Interviewer: What surface of the target does this antibody cover?

Designer: The target is a BLUF domain-containing protein from Gammaproteobacteria. The covered surface runs from a hydrophobic patch, across an acidic loop, to a helix bearing arginines. Every structure and effect here is predicted, with no binding measurements behind it.

Interviewer: The target sequence is: MPLRAVAYASEATSGLSMDHVDDLARAAARFNFEAGVTGVLLYDGLRFLQYIEGPEDSINVVYSRILSARSHCEVIELGRGRVSGRFFPYWSMRLLWVDDSEIRSVARSNWDGLSRGGALRQLSLVVAPHLG

The starting antibody, numbered sequentially along each chain, is: VH: QVQLQQSDAELVKPGASVKISCKASGYTFNFFFIHWVKQKPEQGLEWIGYINPYTGVTKYNEKFKGKATLTADKSSSTAYMQLNSLTSEDSAVYFCKMSNGHYWGQGTTLTVSS VL: DIVMTQSQKFMSTSLGNRVSVTCKASQNVYDDLAWFQQKPGQSPKTLIYSATSRASGVPDRFTGSGSGTDFTLTINNVQSEDLAEYFCQQDADYPFTFGGGTKLEIK

Structure prediction before any mutation:
């Protein structure tokens, strides 16, 4: 079964509370679990960066919901394409609170060709310290 | 509106420890990392590390591992830096800084004197 | 560690002039470069972040330029309140590092 992935960055809607962000992540995790989608969501207090992976039809459905969500705006697709395996297979959606420098480092990475461009390596380097 | 209020200047003896506080107001404390910076007049500015106040996750400049310990208290919106085994090389002004928005505390002067 | 070099430790100018403070990185820092102003006895104040973006409340006579390894803070129409020390900082790679500073004097 071919796997697809997409990554994007966005600006959080002003006035989101900590509890609201946690609730969004839990709701996303529940929906993504049913769709067979795994991924991570980075948040630095102002911006989101998300990477999702899974079956193509599932990715299309999940990403359409993301694009219509009211919790953010100014969505910029960083990249999409085929992946040979899951990079984050154990999480339907893992929310990680990160530094703004860390979102910038991931967003500016080379997302062309996804795994070939080195962006997923950079994402993994940012994710690891925050897993605890 | 956003304010980072640091604890008062400290005068301490070599070998002691100190704990510098940084109390945040005017924003949601858990949303933004707190960074710590050391300033010596002739040696400039050095980044010490950061703390994620929500998770407690820290990262340190290697030069300060074992010297500095960063903690945070969500209930009081306060970040802390403890400096151990003080020597005269630790005499400096120490700043806390909010990530995003780039707000700085007023600084805490530490003097280590025999 | 990435070394940030501000080659001019002191600069002197007159009111109304244009001055440029430079900062060079020992390796690529992309646009992850901030400029701070520090007046005597005060904490630093962020002027510029992401190489070119002015922080809130900073006059438009302050401009940041450059990317990669070479960066410039330009102060147009220098005012008396611009008497300060100016530092660059990179936050592209750990540890984050600062330039040595440039003190601006007004004749």
């Amino acid at each position: 079964m071919p796997l697809r992935a997409v990554a994007y960055a966005s600006e959080a809607t002003s006035g989101l509370s900590m509890d609201h962000v946690d609730d969004l992540a839990r709701a996303a995790a529940r929906f993504n679990f049913e769709a067979g989608v795994t991924g991570v969501l980075l948040y630095d207090g102002l911006r989101f960066l998300q990477y999702i992976e899974g079956p193509e039809d599932s990715i299309n459905v999940v990403y359409s919901r993301i694009l219509s969500a009211r919790s953010h705006c100014e969505v910029i697709e960083l990249g999409r394409g085929r992946v040979s395996g899951r990079f984050f297979p154990y999480w339907s959606m893992r929310l990680l609170w990160v530094d703004d420098s860390e979102i910038r480092s991931v967003a500016r990475s080379n997302w062309d060709g996804l795994s070939r461009g080195g962006a997923l390596r950079q994402l993994s380097l940012v994710v690891a310290p925050h897993l605890g | 509106q956003v304010q980072l209020q640091q604890s008062d200047a400290e005068l301490v003896k070599p070998g002691a420890s100190v704990k510098i506080s940084c109390k945040a107001s005017g924003y949601t404390f858990n949303f933004f990392f707190i960074h710590w910076v050391k300033q010596k007049p002739e040696q400039g500015l050095e980044w010490i590390g950061y703390i994620n106040p929500y998770t407690g996750v820290t990262k340190y400049n290697e030069k300060f591992k074992g010297k500095a310990t960063l903690t945070a208290d969500k209930s009081s919106s306060t970040a802390y830096m403890q400096l151990n085994s003080l020597t005269s090389e630790d005499s400096a002004v120490y700043f806390c800084k909010m990530s995003n928005g780039h707000y700085w505390g007023q600084g805490t002067t530490l003097t280590v004197s025999s | 560690d990435i070394v940030m070099t501000q080659s001019q430790k002191f600069m002197s100018t007159s009111l109304g002039n244009r001055v440029s403070v430079t900062c060079k990185a020992s390796q690529n820092v992309y646009d992850d470069l901030a400029w701070f102003q520090q007046k005597p006895g005060q904490s630093p104040k962020t002027l510029i972040y992401s190489a070119t973006s002015r922080a809130s409340g900073v006059p438009d006579r302050f401009t940041g330029s450059g990317s990669g390894t070479d960066f410039t803070l330009t102060i147009n129409n220098v005012q008396s309140e611009d008497l300060a020390e100016y530092f660059c900082q990179q936050d592209a790679d750990y540890p984050f590092t600062f330039g040595g500073g440039t003190k601006l004097e007004i004749k």

Would light F96H hurt binding?

Designer: No, it should help greatly. Light Phe96 only grazes target Ser101, whereas histidine hydrogen-bonds to it, as does the light Asp91 backbone now. A polar ring seems to suit that serine, though contacts shift elsewhere too. This becomes the working design.

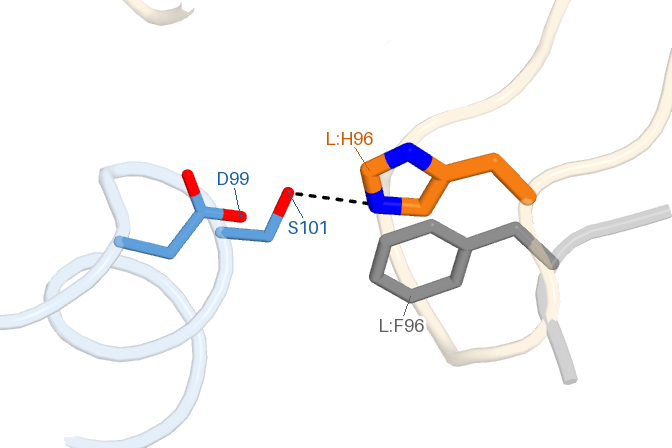
Light F96H by target Asp99 and Ser101, with the old side chain gray, the new orange and target residues blue. Each close-up shows one of several predicted models, with close polar atoms joined by dashes; some don't hold up in repeat predictions, and the text doesn't count them.

Interviewer: Is heavy N52R harmful or helpful?

Designer: Very harmful, the prediction says. Heavy Asn52 hydrogen-bonds to the backbone of target Trp97, while arginine merely rests against that residue. Reaching the backbone probably takes a short polar side chain, so asparagine stays.

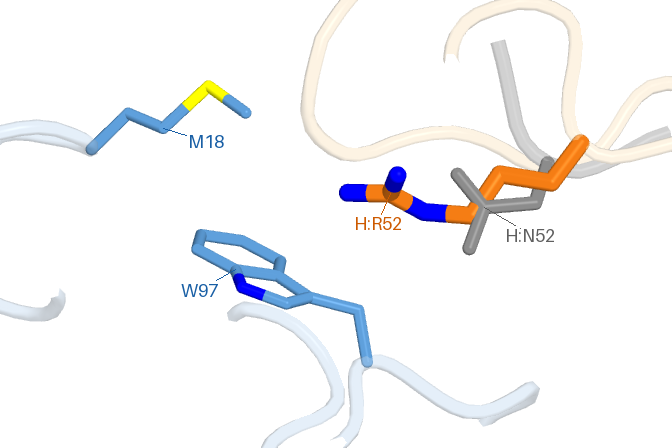
Heavy N52R by target Met18 and Trp97.

Interviewer: With heavy H35Y + heavy S99N + light D32Q, would the antibody hold on more firmly?

Designer: No, less firmly in the model, so none is kept. Both heavy positions still hydrogen-bond to target Asp99, and heavy Asn99 adds a bond to target Asp100. But light Asp32's salt bridges to target Arg104 and Arg108 give way to packing on the first and a hydrogen bond to the second. Lost charge pairing is a plausible cause, though the swaps aren't separated.

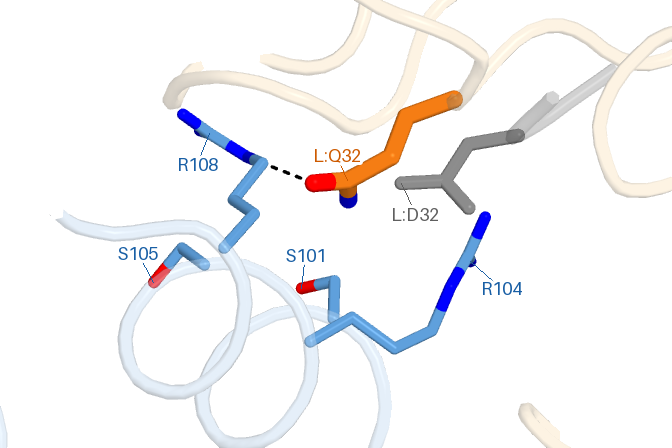
Light D32Q by target Ser101, Arg104, Ser105 and Arg108.

Interviewer: Would heavy N100L weaken the grip?

Designer: No, likely no real effect. Leucine gives up heavy Asn100's hydrogen bonds to target Asp100 and the Asp44 backbone, but packs against both residues and Leu46. Packing may make up the difference. The working design is unchanged.

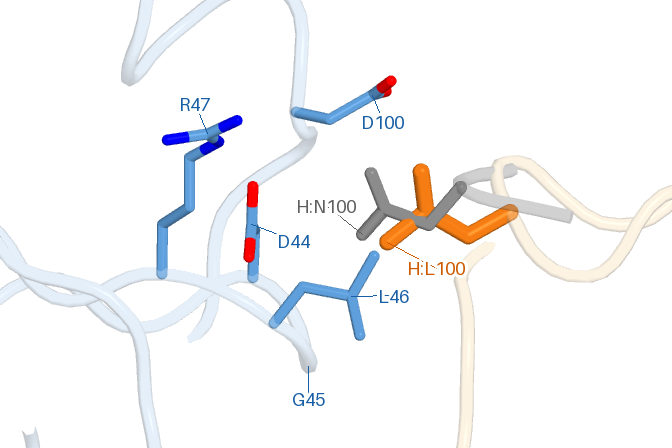
Heavy N100L by target Asp44, Gly45, Leu46, Arg47 and Asp100.

Interviewer: Does heavy F31Y + F33I + N100L harm or help?

Designer: It's predicted to do great harm and is dropped. Heavy position 31 keeps target Met18 but loses Tyr43 and Gly45. Heavy position 33 keeps target Val98 and Asp99 but loses Trp97 and His130. The leucine, neutral alone, again trades hydrogen bonds for packing. Thinning two aromatic contacts together may be too much, but I can't apportion blame.

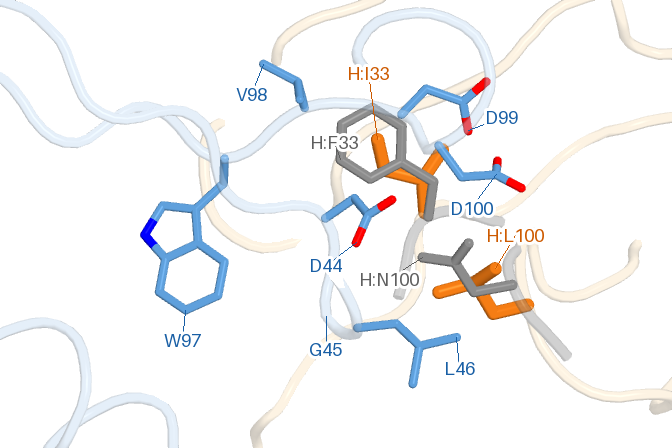
Heavy N100L and F33I by target Asp44, Gly45, Leu46, Trp97, Val98, Asp99 and Asp100.

Interviewer: Would heavy N30S + F31L + N100T give a firmer hold?

Designer: No, a weaker one is expected, so we keep the working design. Heavy Ser30 still touches target Met18, but heavy Leu31 loses target Tyr43. Heavy Thr100 retains only target Leu46, without asparagine's hydrogen bonds. The smaller side chains may collectively cover too little surface.

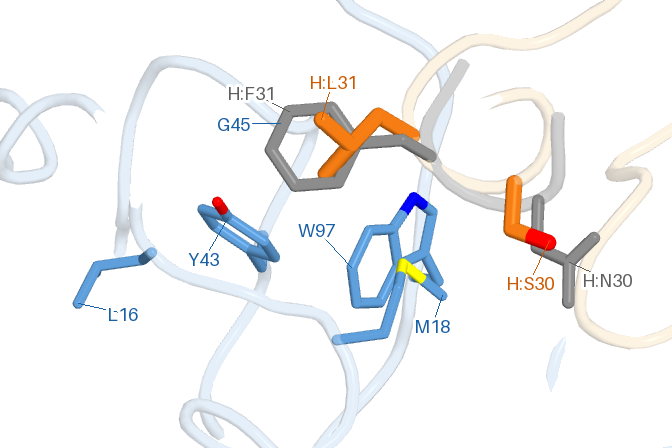
Heavy F31L and N30S by target Leu16, Met18, Tyr43, Gly45 and Trp97.

Interviewer: Would heavy F33Y hurt?

Designer: Yes, it's predicted to hurt badly, and is set aside. Heavy Phe33 lies against target Trp97, Val98, Asp99 and His130. With tyrosine, the antibody has no reliable placement, so there are no new contacts to read. Perhaps the added hydroxyl lacks room or a partner.

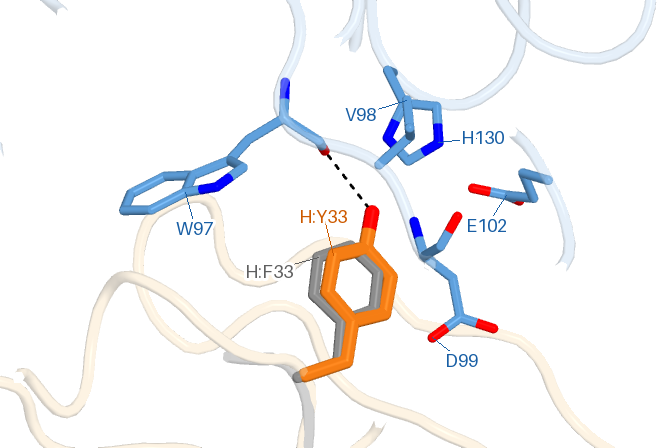
Heavy F33Y by target Trp97, Val98, Asp99, Glu102 and His130.

Interviewer: Is heavy N30E + F32N + H35N a loss or a gain?

Designer: A large predicted loss, so it isn't carried forward. Heavy Glu30 still touches target Met18, but neither new asparagine holds a stable contact. Heavy Phe32's packing on target Gly45 goes, as does heavy His35's hydrogen bond to target Asp99. Asparagine may be too short at either position.

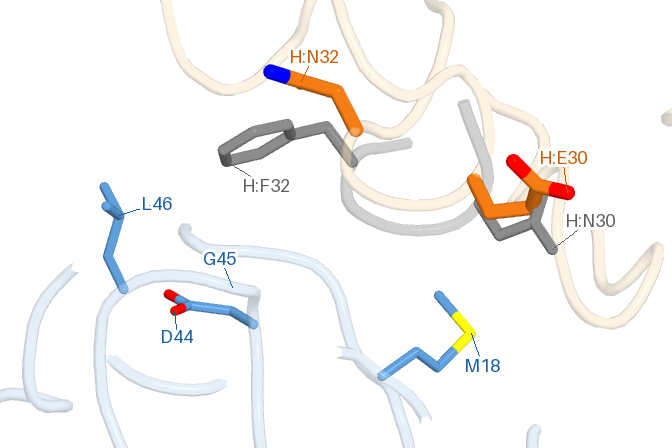
Heavy N30E and F32N by target Met18, Asp44, Gly45 and Leu46.

Interviewer: Would heavy F31Y alone tighten binding?

Designer: No, the model has it looser, so phenylalanine stays. Tyrosine keeps target Met18 and gains Trp97, but leaves Tyr43 and Gly45. Heavy Ser99 also loses its bond to target Asp99. Since leucine lost target Tyr43 too, the plain ring seems to fit best in this arrangement.

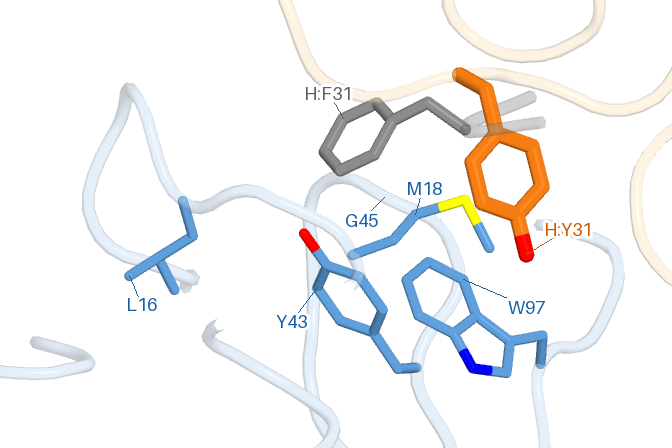
Heavy F31Y by target Leu16, Met18, Tyr43, Gly45 and Trp97.

Interviewer: Would light D32L damage binding?

Designer: Yes, it's expected to, and aspartate is retained. Leucine lies against target Arg104 and Arg108 but cannot form aspartate's salt bridges. Light Asp91's backbone bonds to target Ser101 and Arg104 also disappear. Together with the glutamine variant, this suggests those arginines need a negative partner.

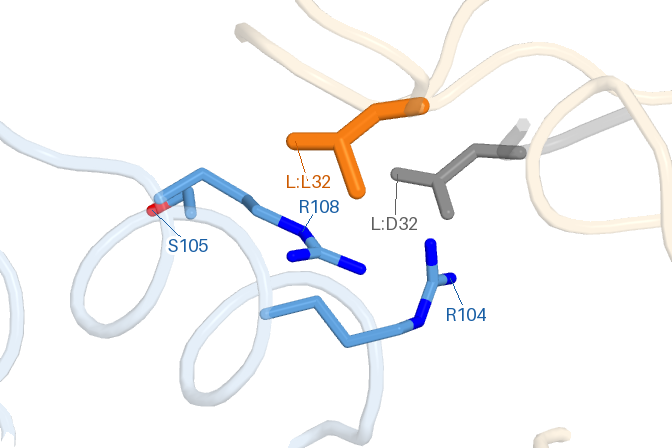
Light D32L by target Arg104, Ser105 and Arg108.

Interviewer: Is heavy F33R helpful or harmful?

Designer: Very harmful, by the prediction, so it's discarded. Phenylalanine's packing from target Trp97 to Asp99 gives way to an uncertain pose. Despite the nearby acids, this spot seems to reject a long, polar-tipped side chain, as with tyrosine.

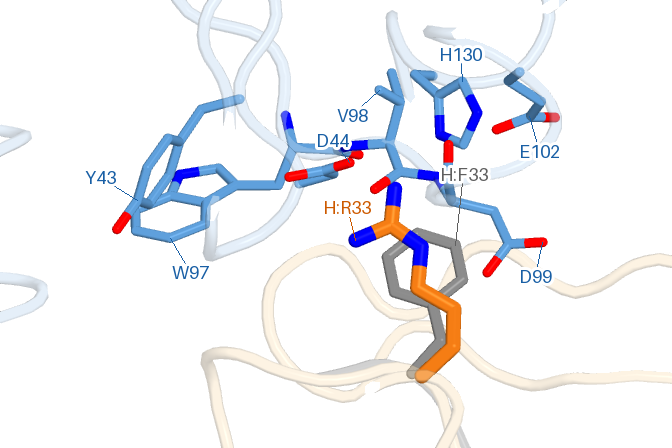
Heavy F33R, laid onto the earlier design's pose, by target Tyr43, Asp44, Trp97, Val98, Asp99, Glu102 and His130.

Interviewer: Would heavy F29S + F33I + P53I make the hold firmer?

Designer: Yes, firmer in the prediction, and all three enter the working design. Heavy Phe29 had no stable target contact, whereas serine hydrogen-bonds to the target Leu16 backbone and touches Ser17. Heavy Ile33 again keeps only target Val98 and Asp99, and heavy position 53 makes no steady contact either way. Heavy Phe32 gains target Met18 and Tyr43, suggesting its loop resettles. No single swap can take the credit, but isoleucine is evidently tolerated in this company.

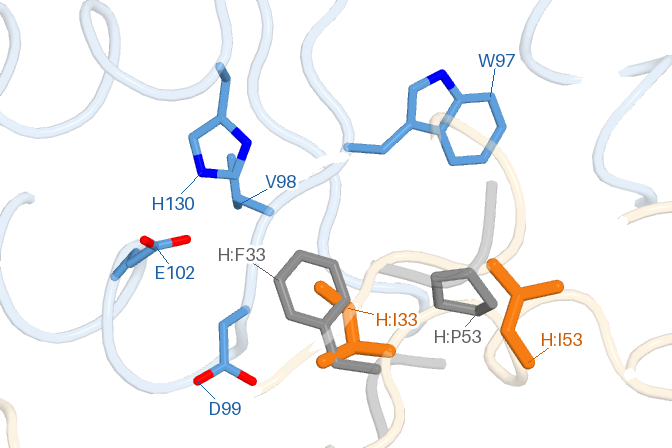
Heavy F33I and P53I by target Trp97, Val98, Asp99, Glu102 and His130.

Interviewer: Would heavy S29N + heavy I34M + light H96F hurt?

Designer: Yes, the predicted damage is large, and none stays. Heavy Asn29 loses serine's contacts, while heavy position 34 has no steady contact before or after. Light Phe96 touches target Ser101 without hydrogen-bonding, and light Asp91's backbone bond to that serine vanishes. Undoing the earlier histidine gain probably contributes, though the others may too.

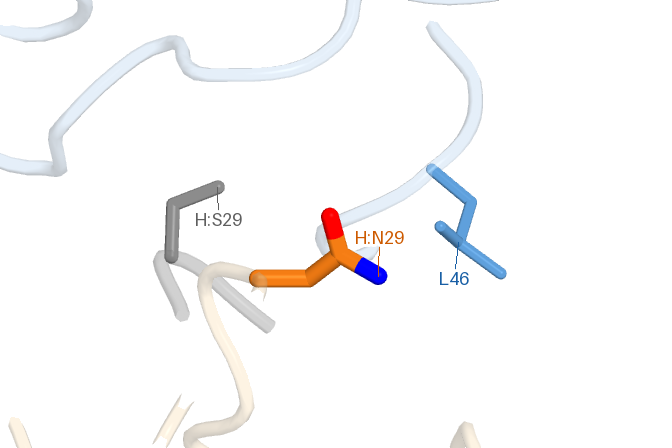
Heavy S29N by target Leu46, with the old binder laid onto the new pose.

Interviewer: Does heavy N100R harm or help?

Designer: It helps, the model says, and joins the working design. Arginine packs on target Gly45 and Leu46, giving up asparagine's bond to the Asp44 backbone and its contact with Asp100. The contacts don't explain the gain. Positive charge may suit the nearby aspartates, but no salt bridge appears.

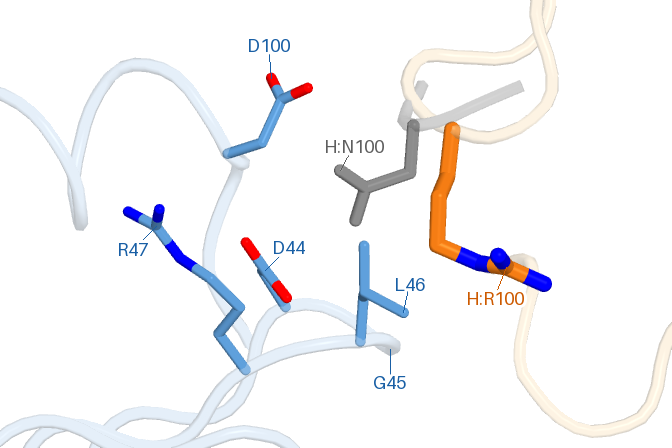
Heavy N100R by target Asp44, Gly45, Leu46, Arg47 and Asp100.

Interviewer: With light H96Y, would the antibody grip more firmly?

Designer: No, far less firmly, as computed, so histidine stays. Tyrosine keeps the hydrogen bond to target Ser101 and adds one to Asp99, yet light Asp91's backbone bond and light Tyr94's packing on that serine are lost. The larger ring may displace its neighbors, so an extra hydrogen bond needn't mean a better fit.

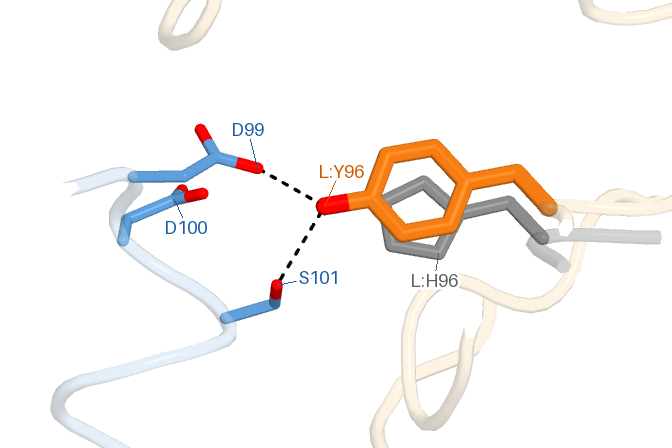
Light H96Y by target Asp99, Asp100 and Ser101.

Interviewer: Which design comes out best overall?

Designer: The one carrying light F96H and heavy F29S + F33I + P53I + N100R. It's predicted to bind far better than the start, with a confidently modelled interface. Its sequence is: VH: QVQLQQSDAELVKPGASVKISCKASGYTSNFFIIHWVKQKPEQGLEWIGYINIYTGVTKYNEKFKGKATLTADKSSSTAYMQLNSLTSEDSAVYFCKMSRGHYWGQGTTLTVSS VL: DIVMTQSQKFMSTSLGNRVSVTCKASQNVYDDLAWFQQKPGQSPKTLIYSATSRASGVPDRFTGSGSGTDFTLTINNVQSEDLAEYFCQQDADYPHTFGGGTKLEIK

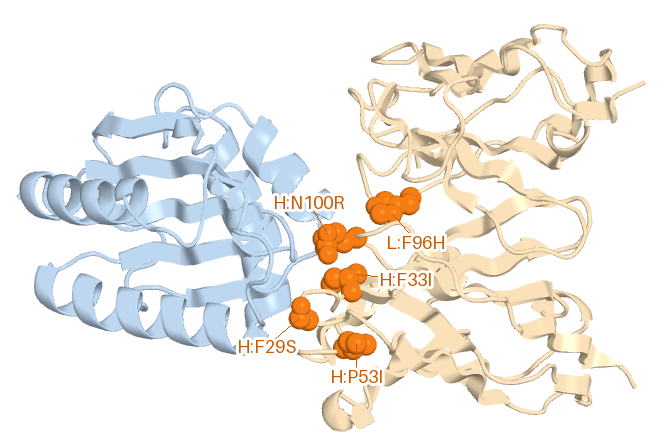
The whole final complex, target pale blue and binder pale orange, with side chains that differ from the start as orange spheres.

Interviewer: What does this target want from a binder?

Designer: The predictions favor a compact polar ring, light His96, at target Ser101, and negative charge, light Asp32 and Asp91, facing the arginine helix. Target Asp99 takes hydrogen bonds from heavy His35, heavy Ser99 and light Tyr94. Target Glu102 and Asp22 take them from heavy Tyr50 and Tyr54, and the target Trp97 backbone suits short heavy Asn52.

They also favor a nonpolar side chain at heavy 33, arginine at heavy 100, and an aromatic ring over target Met18, Tyr43 and Gly45, supplied first by heavy Phe31 and finally by heavy Phe32. They argue against tyrosine or arginine at heavy 33, arginine at heavy 52, tyrosine at heavy 31, neutralizing light Asp32, and larger rings at light 96.